# Binder mutations against a Bradyrhizobium CSD domain-containing protein

The target is a CSD domain-containing protein from Bradyrhizobium.

Target sequence: MNQGRVLNWNPDRFFGFIRNDNEREADVFCHGSALPRGVDELKPGDRVSFDTEISKRTGKMQATNVRVLP

Starting binder sequence: SISAKEAIRIANELLEKVKIAKEDEEDDDQLDAYDEAEEVAKSALKAIYLGGKNKDEAVEENEDLVDKLLRTHRHISKIVAEKIKRKLKAAQ

This is the structural model for those sequences.
């Protein structure tokens, strides 16, 4: 499990990027479908917990199981 | 919950809209997002068809995936509608 902060969110494009608290990790692509029920978008600065996976389609790391932290 | 018939219709519509959206898209991040949307539709169809005769039950048993399908369809539909609007405007 990782924690980070939302860098940006593109509501017109349904994705954004998360900066991992671990500075050695690259910024992580987050598609809107990875968000939990009731959450349609993130806001820059939101604190989140998330897992990562390699997308079978793109070969790139992306966020999964994203939750907004209090 | 929605019927299997309606979920299948929505999933197939999402696939068609992704095809439209990708046609002239050059931004790699946006293409990645469309690929994820496509995966949501394909995963939903797979789960529903695995239900066989009990497709409505399969929809009920895959509530989270169906929720992802509905949310993704809503947002992709907005993106495609804006792309079509811009194309019609540019053709004037």
């Amino acid at each position: 499990m990782n924690q980070g902060r939302v860098l940006n969110w593109n509501p017109d494009r349904f994705f954004g990027f998360i900066r991992n608290d671990n500075e050695r990790e690259a910024d992580v692509f987050c598609h809107g479908s990875a968000l939990p029920r009731g959450v349609d978008e993130l806001k820059p600065g939101d604190r989140v917990s998330f897992d990562t996976e390699i997308s079978k389609r793109t070969g790139k790391m992306q966020a999964t199981n994203v939750r907004v932290l209090p | 919950s929605i019927s299997a018939k309606e979920a299948i219709r929505i999933a197939n519509e999402l696939l068609e809209k992704v095809k439209i959206a990708k046609e002239d898209e050059e931004d790699d991040d946006q293409l990645d997002a469309y690929d994820e949307a496509e995966e949501v539709a394909k995963s939903a169809l797979k789960a529903i068809y695995l239900g066989g005769k009990n497709k409505d039950e399969a929809v009920e048993e895959n509530e989270d995936l169906v929720d992802k399908l509905l949310r993704t369809h809503r947002h992709i539909s907005k993106i495609v509608a804006e792309k079509i609007k811009r194309k019609l405007k540019a053709a004037q």

All structures and binding outcomes here are computational predictions, and none has been measured.

## D28N

Does it matter if D28N removes a negative charge from the binder's helix 2? Predicted affinity hardly changes. D28 only grazes the target's K60, and N28 has no lasting partner, so little seems to be at stake. The starting design remains the template, the best design so far and the base for the next mutation.

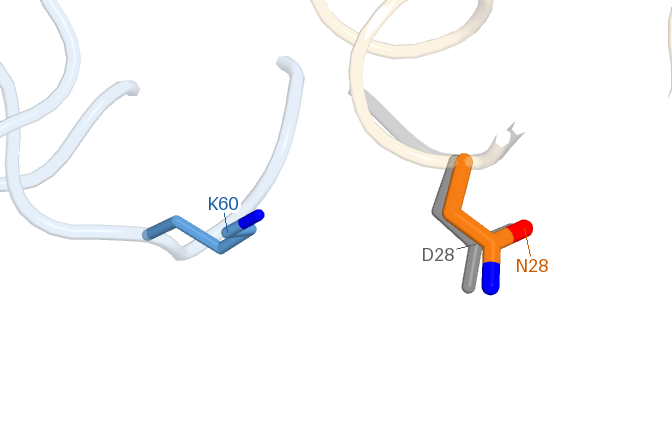
D28N, with the old side chain in gray, the new one in orange and target K60 in blue. Each close-up shows one of several predicted models, with close polar atoms joined by dashes; the text counts only contacts that most of the models share.

## E36F

What happens when E36F puts an aromatic ring on helix 2? The predicted effect is strongly negative. E36 rests against target H31 and Q62 and hydrogen-bonds to S55 and Q62. Phenylalanine still touches H31 and Q62 and reaches target S33 and A34, but cannot form those bonds. The backbone of binder A33 also loses its hydrogen bond to H31. Added bulk seems a poor trade for polar contacts here.

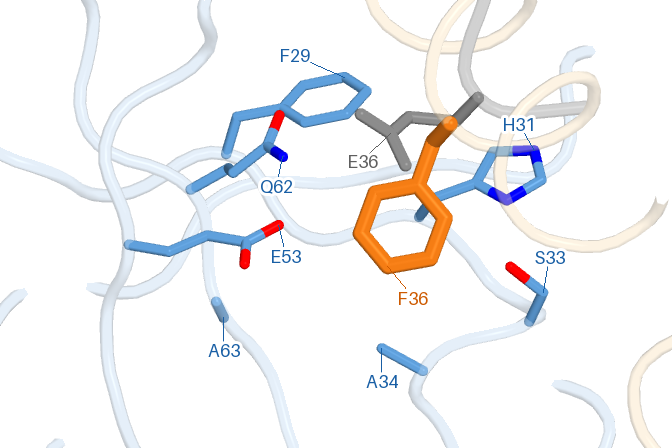
E36F among target H31, S33, A34 and Q62.

## E36Y

Does a ring with a hydroxyl, as in E36Y, suit that position? This variant ranks far lower than the template. Its placement on the target is too uncertain to interpret, though the two aromatic results together suggest that a large ring fits badly.

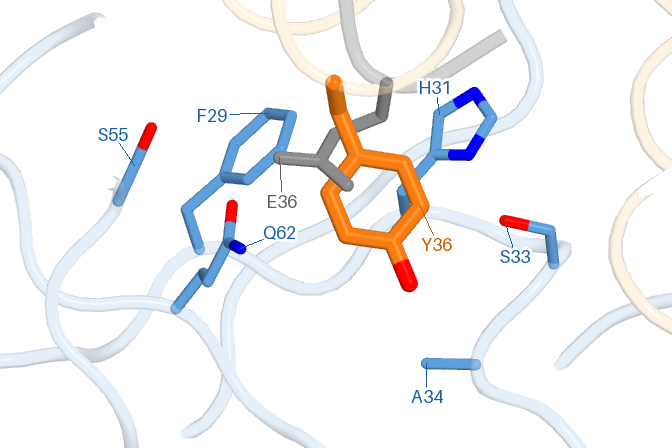
E36Y near target H31, S55 and Q62.

## D29Y

How does tyrosine fare earlier in helix 2, as D29Y? Predicted affinity decreases sharply. D29 lies against target F15 and F17, which might seem natural partners for another ring. The variant yields no reliable bound arrangement, however, so the cause stays open.

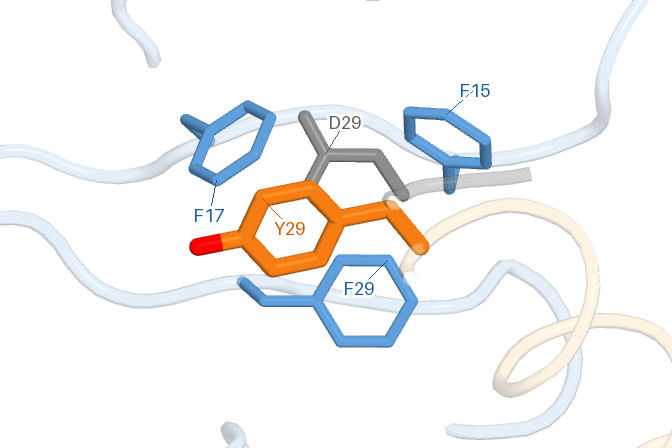
D29Y beside target F15, F17 and F29.

## D29K

What if D29K reverses the charge there? The mutation is computed to be highly unfavorable, and again the binder cannot be placed with confidence. Lysine and tyrosine are both larger than aspartate and lack its negative charge, so either size or charge could matter beside target F15 and F17.

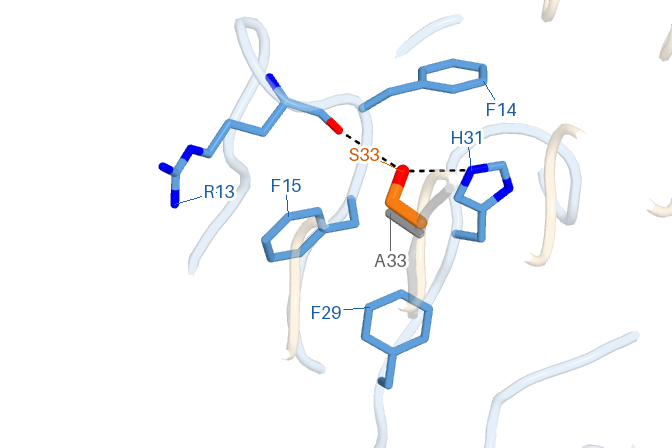
D29K with target F15, F17 and F29.

## A33S

What does adding a hydroxyl to helix 2 through A33S do? The predicted effect is neutral. Serine keeps alanine's contact with target F15 and its backbone hydrogen bond to target H31, while adding bonds to H31 and the backbone of target R13. These may only repay the cost of taking the hydroxyl out of water. The template keeps A33.

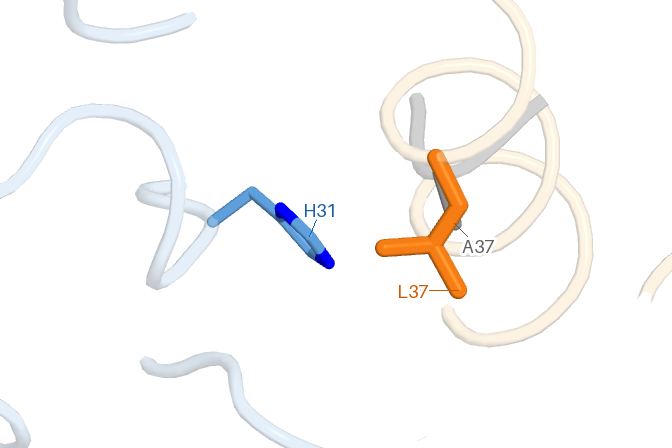
A33S among target R13, F15 and H31.

## A37L

One turn along helix 2, what comes of a larger hydrophobic side chain, A37L? Predicted affinity is much lower. Alanine scarcely reaches target H31, whereas leucine presses against it. Binder D32 and D35 gain salt bridges to target R57, but binder Q30 loses its contact with target F15 and its bond to the R13 backbone. The extra volume may shift the helix out of its preferred seat.

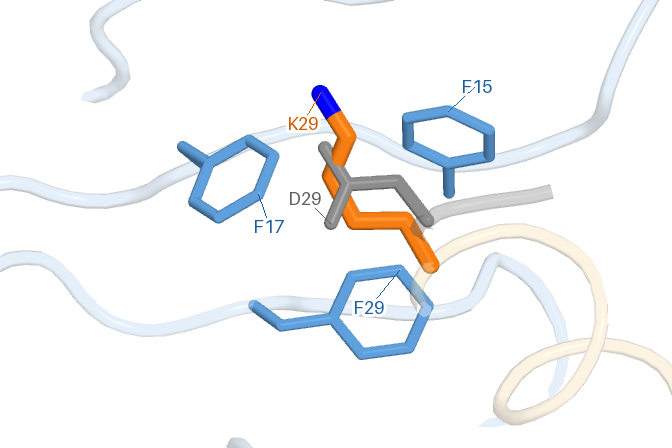
A37L next to target H31.

## H75S

Over on the binder's helix 4, how does the smaller side chain of H75S compare? It ranks lower. Both residues touch target F14, so no lost partner explains this, although serine presumably covers less of that ring than histidine does.

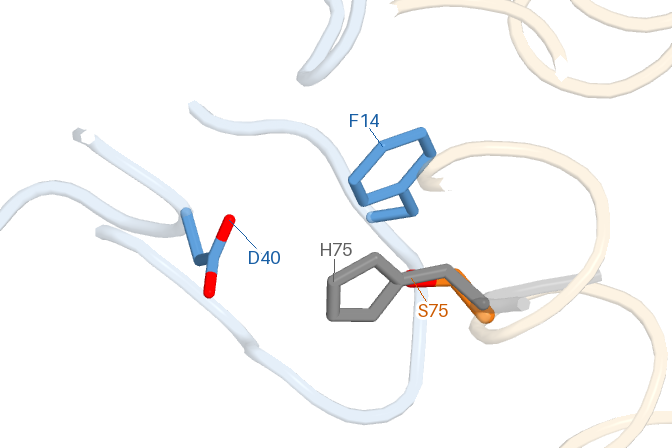
H75S near target F14 and D40.

## E36N

What about a short, neutral amide on helix 2, E36N? Predicted affinity increases, and this variant becomes the template. Asparagine keeps the contact with target H31 and the hydrogen bond to Q62, giving up the bond to S55. Elsewhere, binder D35 gains a salt bridge to target R57, while binder Q30 and D32 lose some contacts.

Similar shifts accompany E36F, so the compact polar side chain is the likelier source of the gain. Q30 also loses the same contacts as with A37L, so those losses alone cannot explain that round.

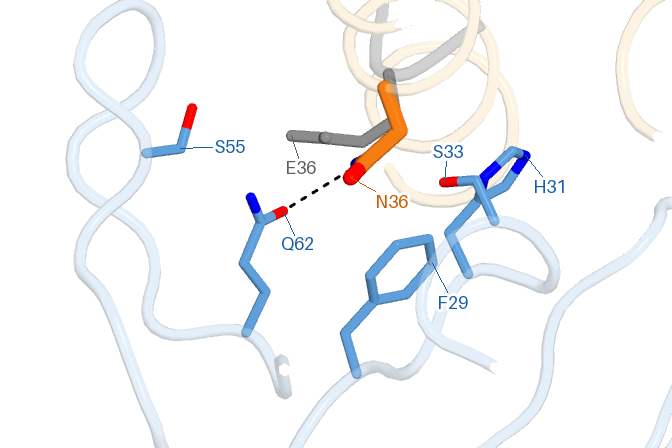
E36N among target H31, S55 and Q62.

## R74F

Does exchanging a charge for a ring on helix 4, through R74F, make a difference? Predicted affinity stays about level. R74 forms a salt bridge with target D40, and phenylalanine finds no consistent contact. The bridge seems to contribute little, as is common where water competes for charged groups. The template retains R74.

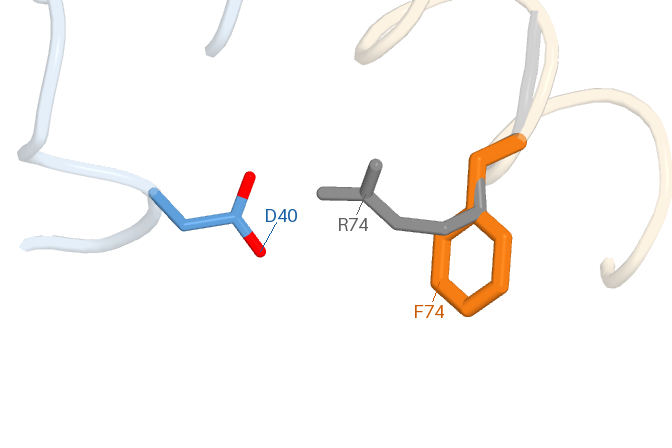
R74F with target D40.

## R71H

And what of a nearby arginine on helix 4, shortened by R71H? The predicted effect is large and negative. R71 hydrogen-bonds to the target backbone at G32 and L35. The variant has no trustworthy modelled placement, but histidine plausibly lacks the reach and the multiple donors that let arginine engage both sites.

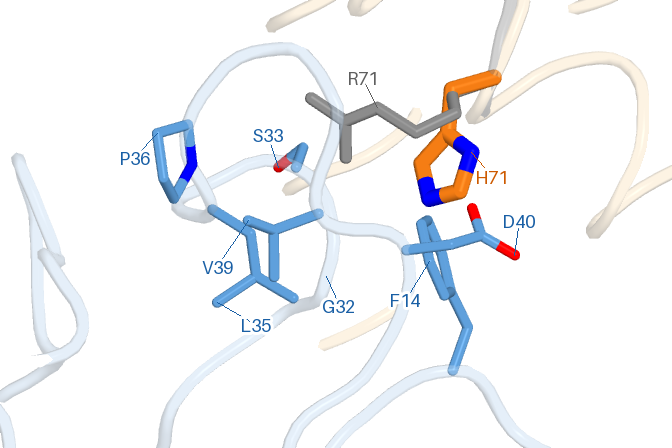
R71H laid onto the earlier design's pose, with target G32, S33 and L35.

## N36S

How does position 36 respond when N36S trims it further? The variant ranks about even with the template, which keeps N36. Serine, like asparagine, touches target H31 and hydrogen-bonds to Q62. This supports the inference that small polar side chains suit the site better than glutamate or an aromatic ring.

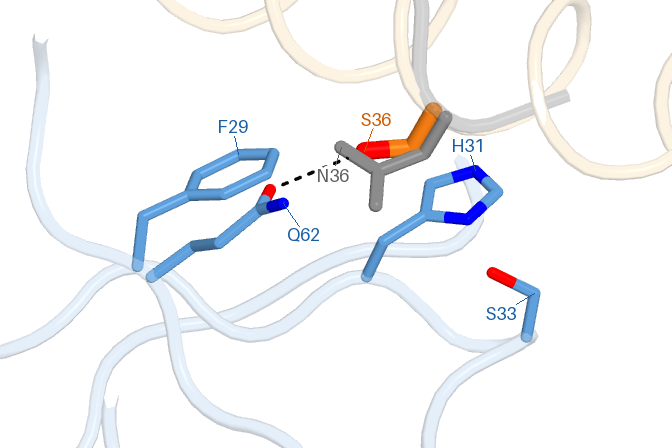
N36S beside target H31 and Q62.

## H75I

What follows when H75I places a branched hydrocarbon on helix 4? Predicted affinity decreases steeply. Isoleucine touches target F14 as histidine does, and binder T72 gains contact with that ring too. The contacts do not account for the loss, though histidine's flat shape or polarity may matter.

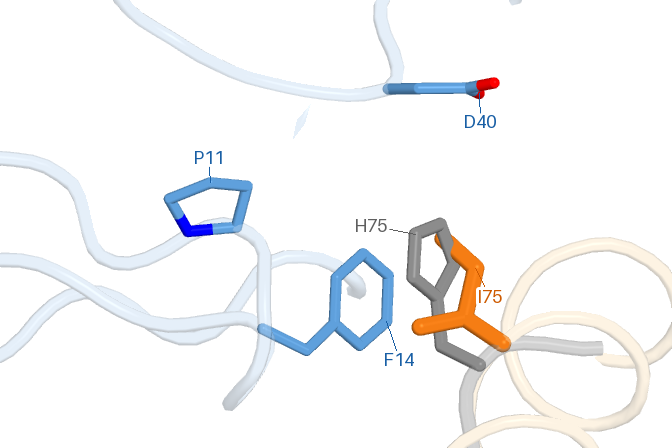
H75I near target P11, F14 and D40.

## Q30L

Back on helix 2, is leucine a match for glutamine in Q30L? The exchange is computed to be very unfavorable. Q30 lies along target R13 and hydrogen-bonds to it. Leucine's side chain cannot make that bond, a plausible cause, although the variant's binding arrangement is too uncertain to confirm it.

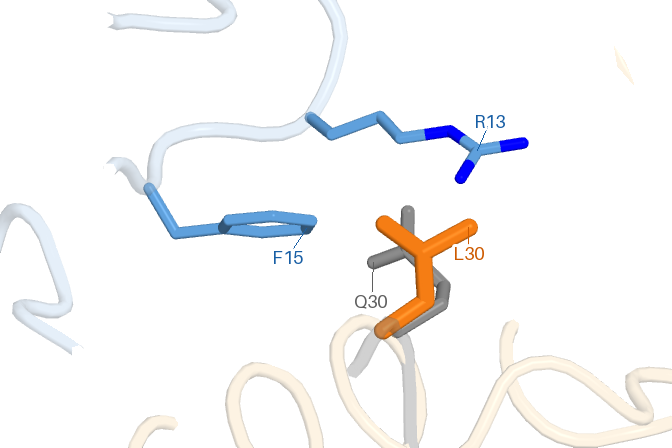
Q30L superimposed on the earlier design's pose, with target R13 and F15.

## I79Q

What does a change from hydrocarbon to amide, I79Q, do on helix 4? The predicted effect is positive, and the mutation joins E36N in the template. Both residues lean on target R13, but glutamine adds a hydrogen bond to the backbone of target D12. An amide probably suits this polar loop better than isoleucine does.

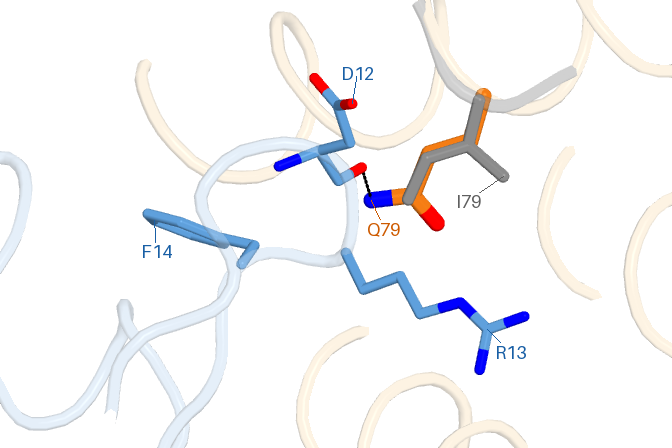
I79Q beside target D12, R13 and F14.

## H75M

How does a flexible side chain, H75M, fare at position 75? It ranks far lower. In the current template, H75 touches target F14 and also hydrogen-bonds to target D40, while methionine keeps only the F14 contact. The lost bond may contribute, but the earlier templates lack it and still outrank their serine and isoleucine variants. A preference for a flat, polar ring would fit all three results.

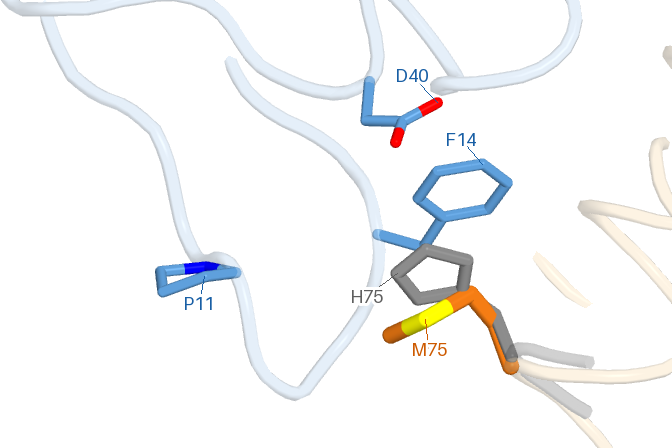
H75M with target P11, F14 and D40.

## D32N

What happens when D32N turns an acid on helix 2 into its amide? Predicted affinity is higher, and the mutation enters the template. D32 touches target F29 and forms a salt bridge with R57. Asparagine gives up the bridge, keeps F29, and adds contact with target T58 and hydrogen bonds to S55 and Q62. Its ability to both donate and accept hydrogen bonds likely suits these neutral strand residues.

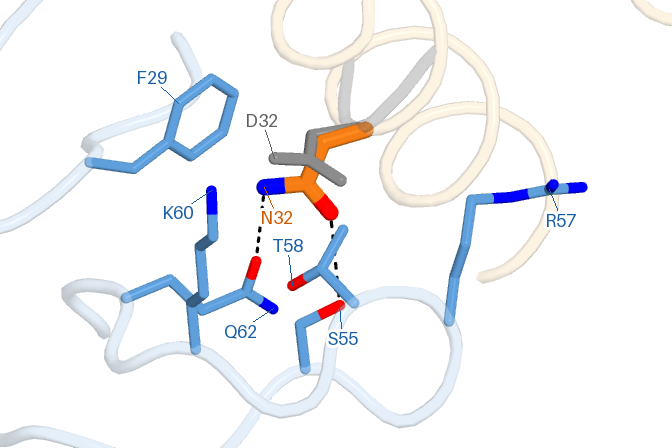
D32N among target F29, S55, R57, T58 and Q62.

## D32N+E36N+I79Q

The best design overall carries D32N+E36N+I79Q and ranks far higher than the start, with a confidently predicted interface.

Final binder sequence: SISAKEAIRIANELLEKVKIAKEDEEDDDQLNAYDNAEEVAKSALKAIYLGGKNKDEAVEENEDLVDKLLRTHRHISKQVAEKIKRKLKAAQ

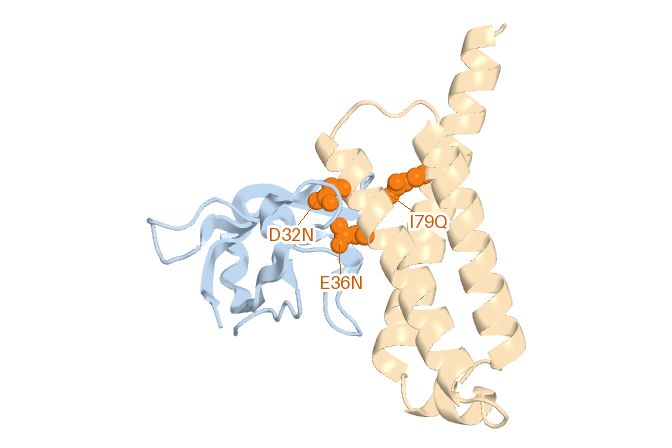
The final complex, with the target in pale blue, the binder in pale orange and the side chains of D32N+E36N+I79Q as orange spheres.

What, then, does this target want from a binder? The predictions favor an interface built on helices 2 and 4. On helix 2, they favor aspartate at 29 against target F15 and F17, glutamine at 30 bonding to target R13, and small residues at 33 and 37. Near target Q62, they prefer neutral hydrogen-bonding groups: asparagine at 32, and asparagine or serine at 36.

On helix 4, they favor arginine at 71 to reach the target backbone, histidine at 75 beside target F14 and D40, and glutamine at 79 against target R13, although its bond to D12 is absent from the final model. The binder's charges at 28 and 74 appear dispensable.

The predictions argue against aromatic rings at 36, tyrosine or lysine at 29, leucine at 30 or 37, histidine at 71, and serine, isoleucine or methionine at 75. Despite the target's exposed phenylalanines, well-placed polar side chains are expected to bind it better than added hydrophobic bulk.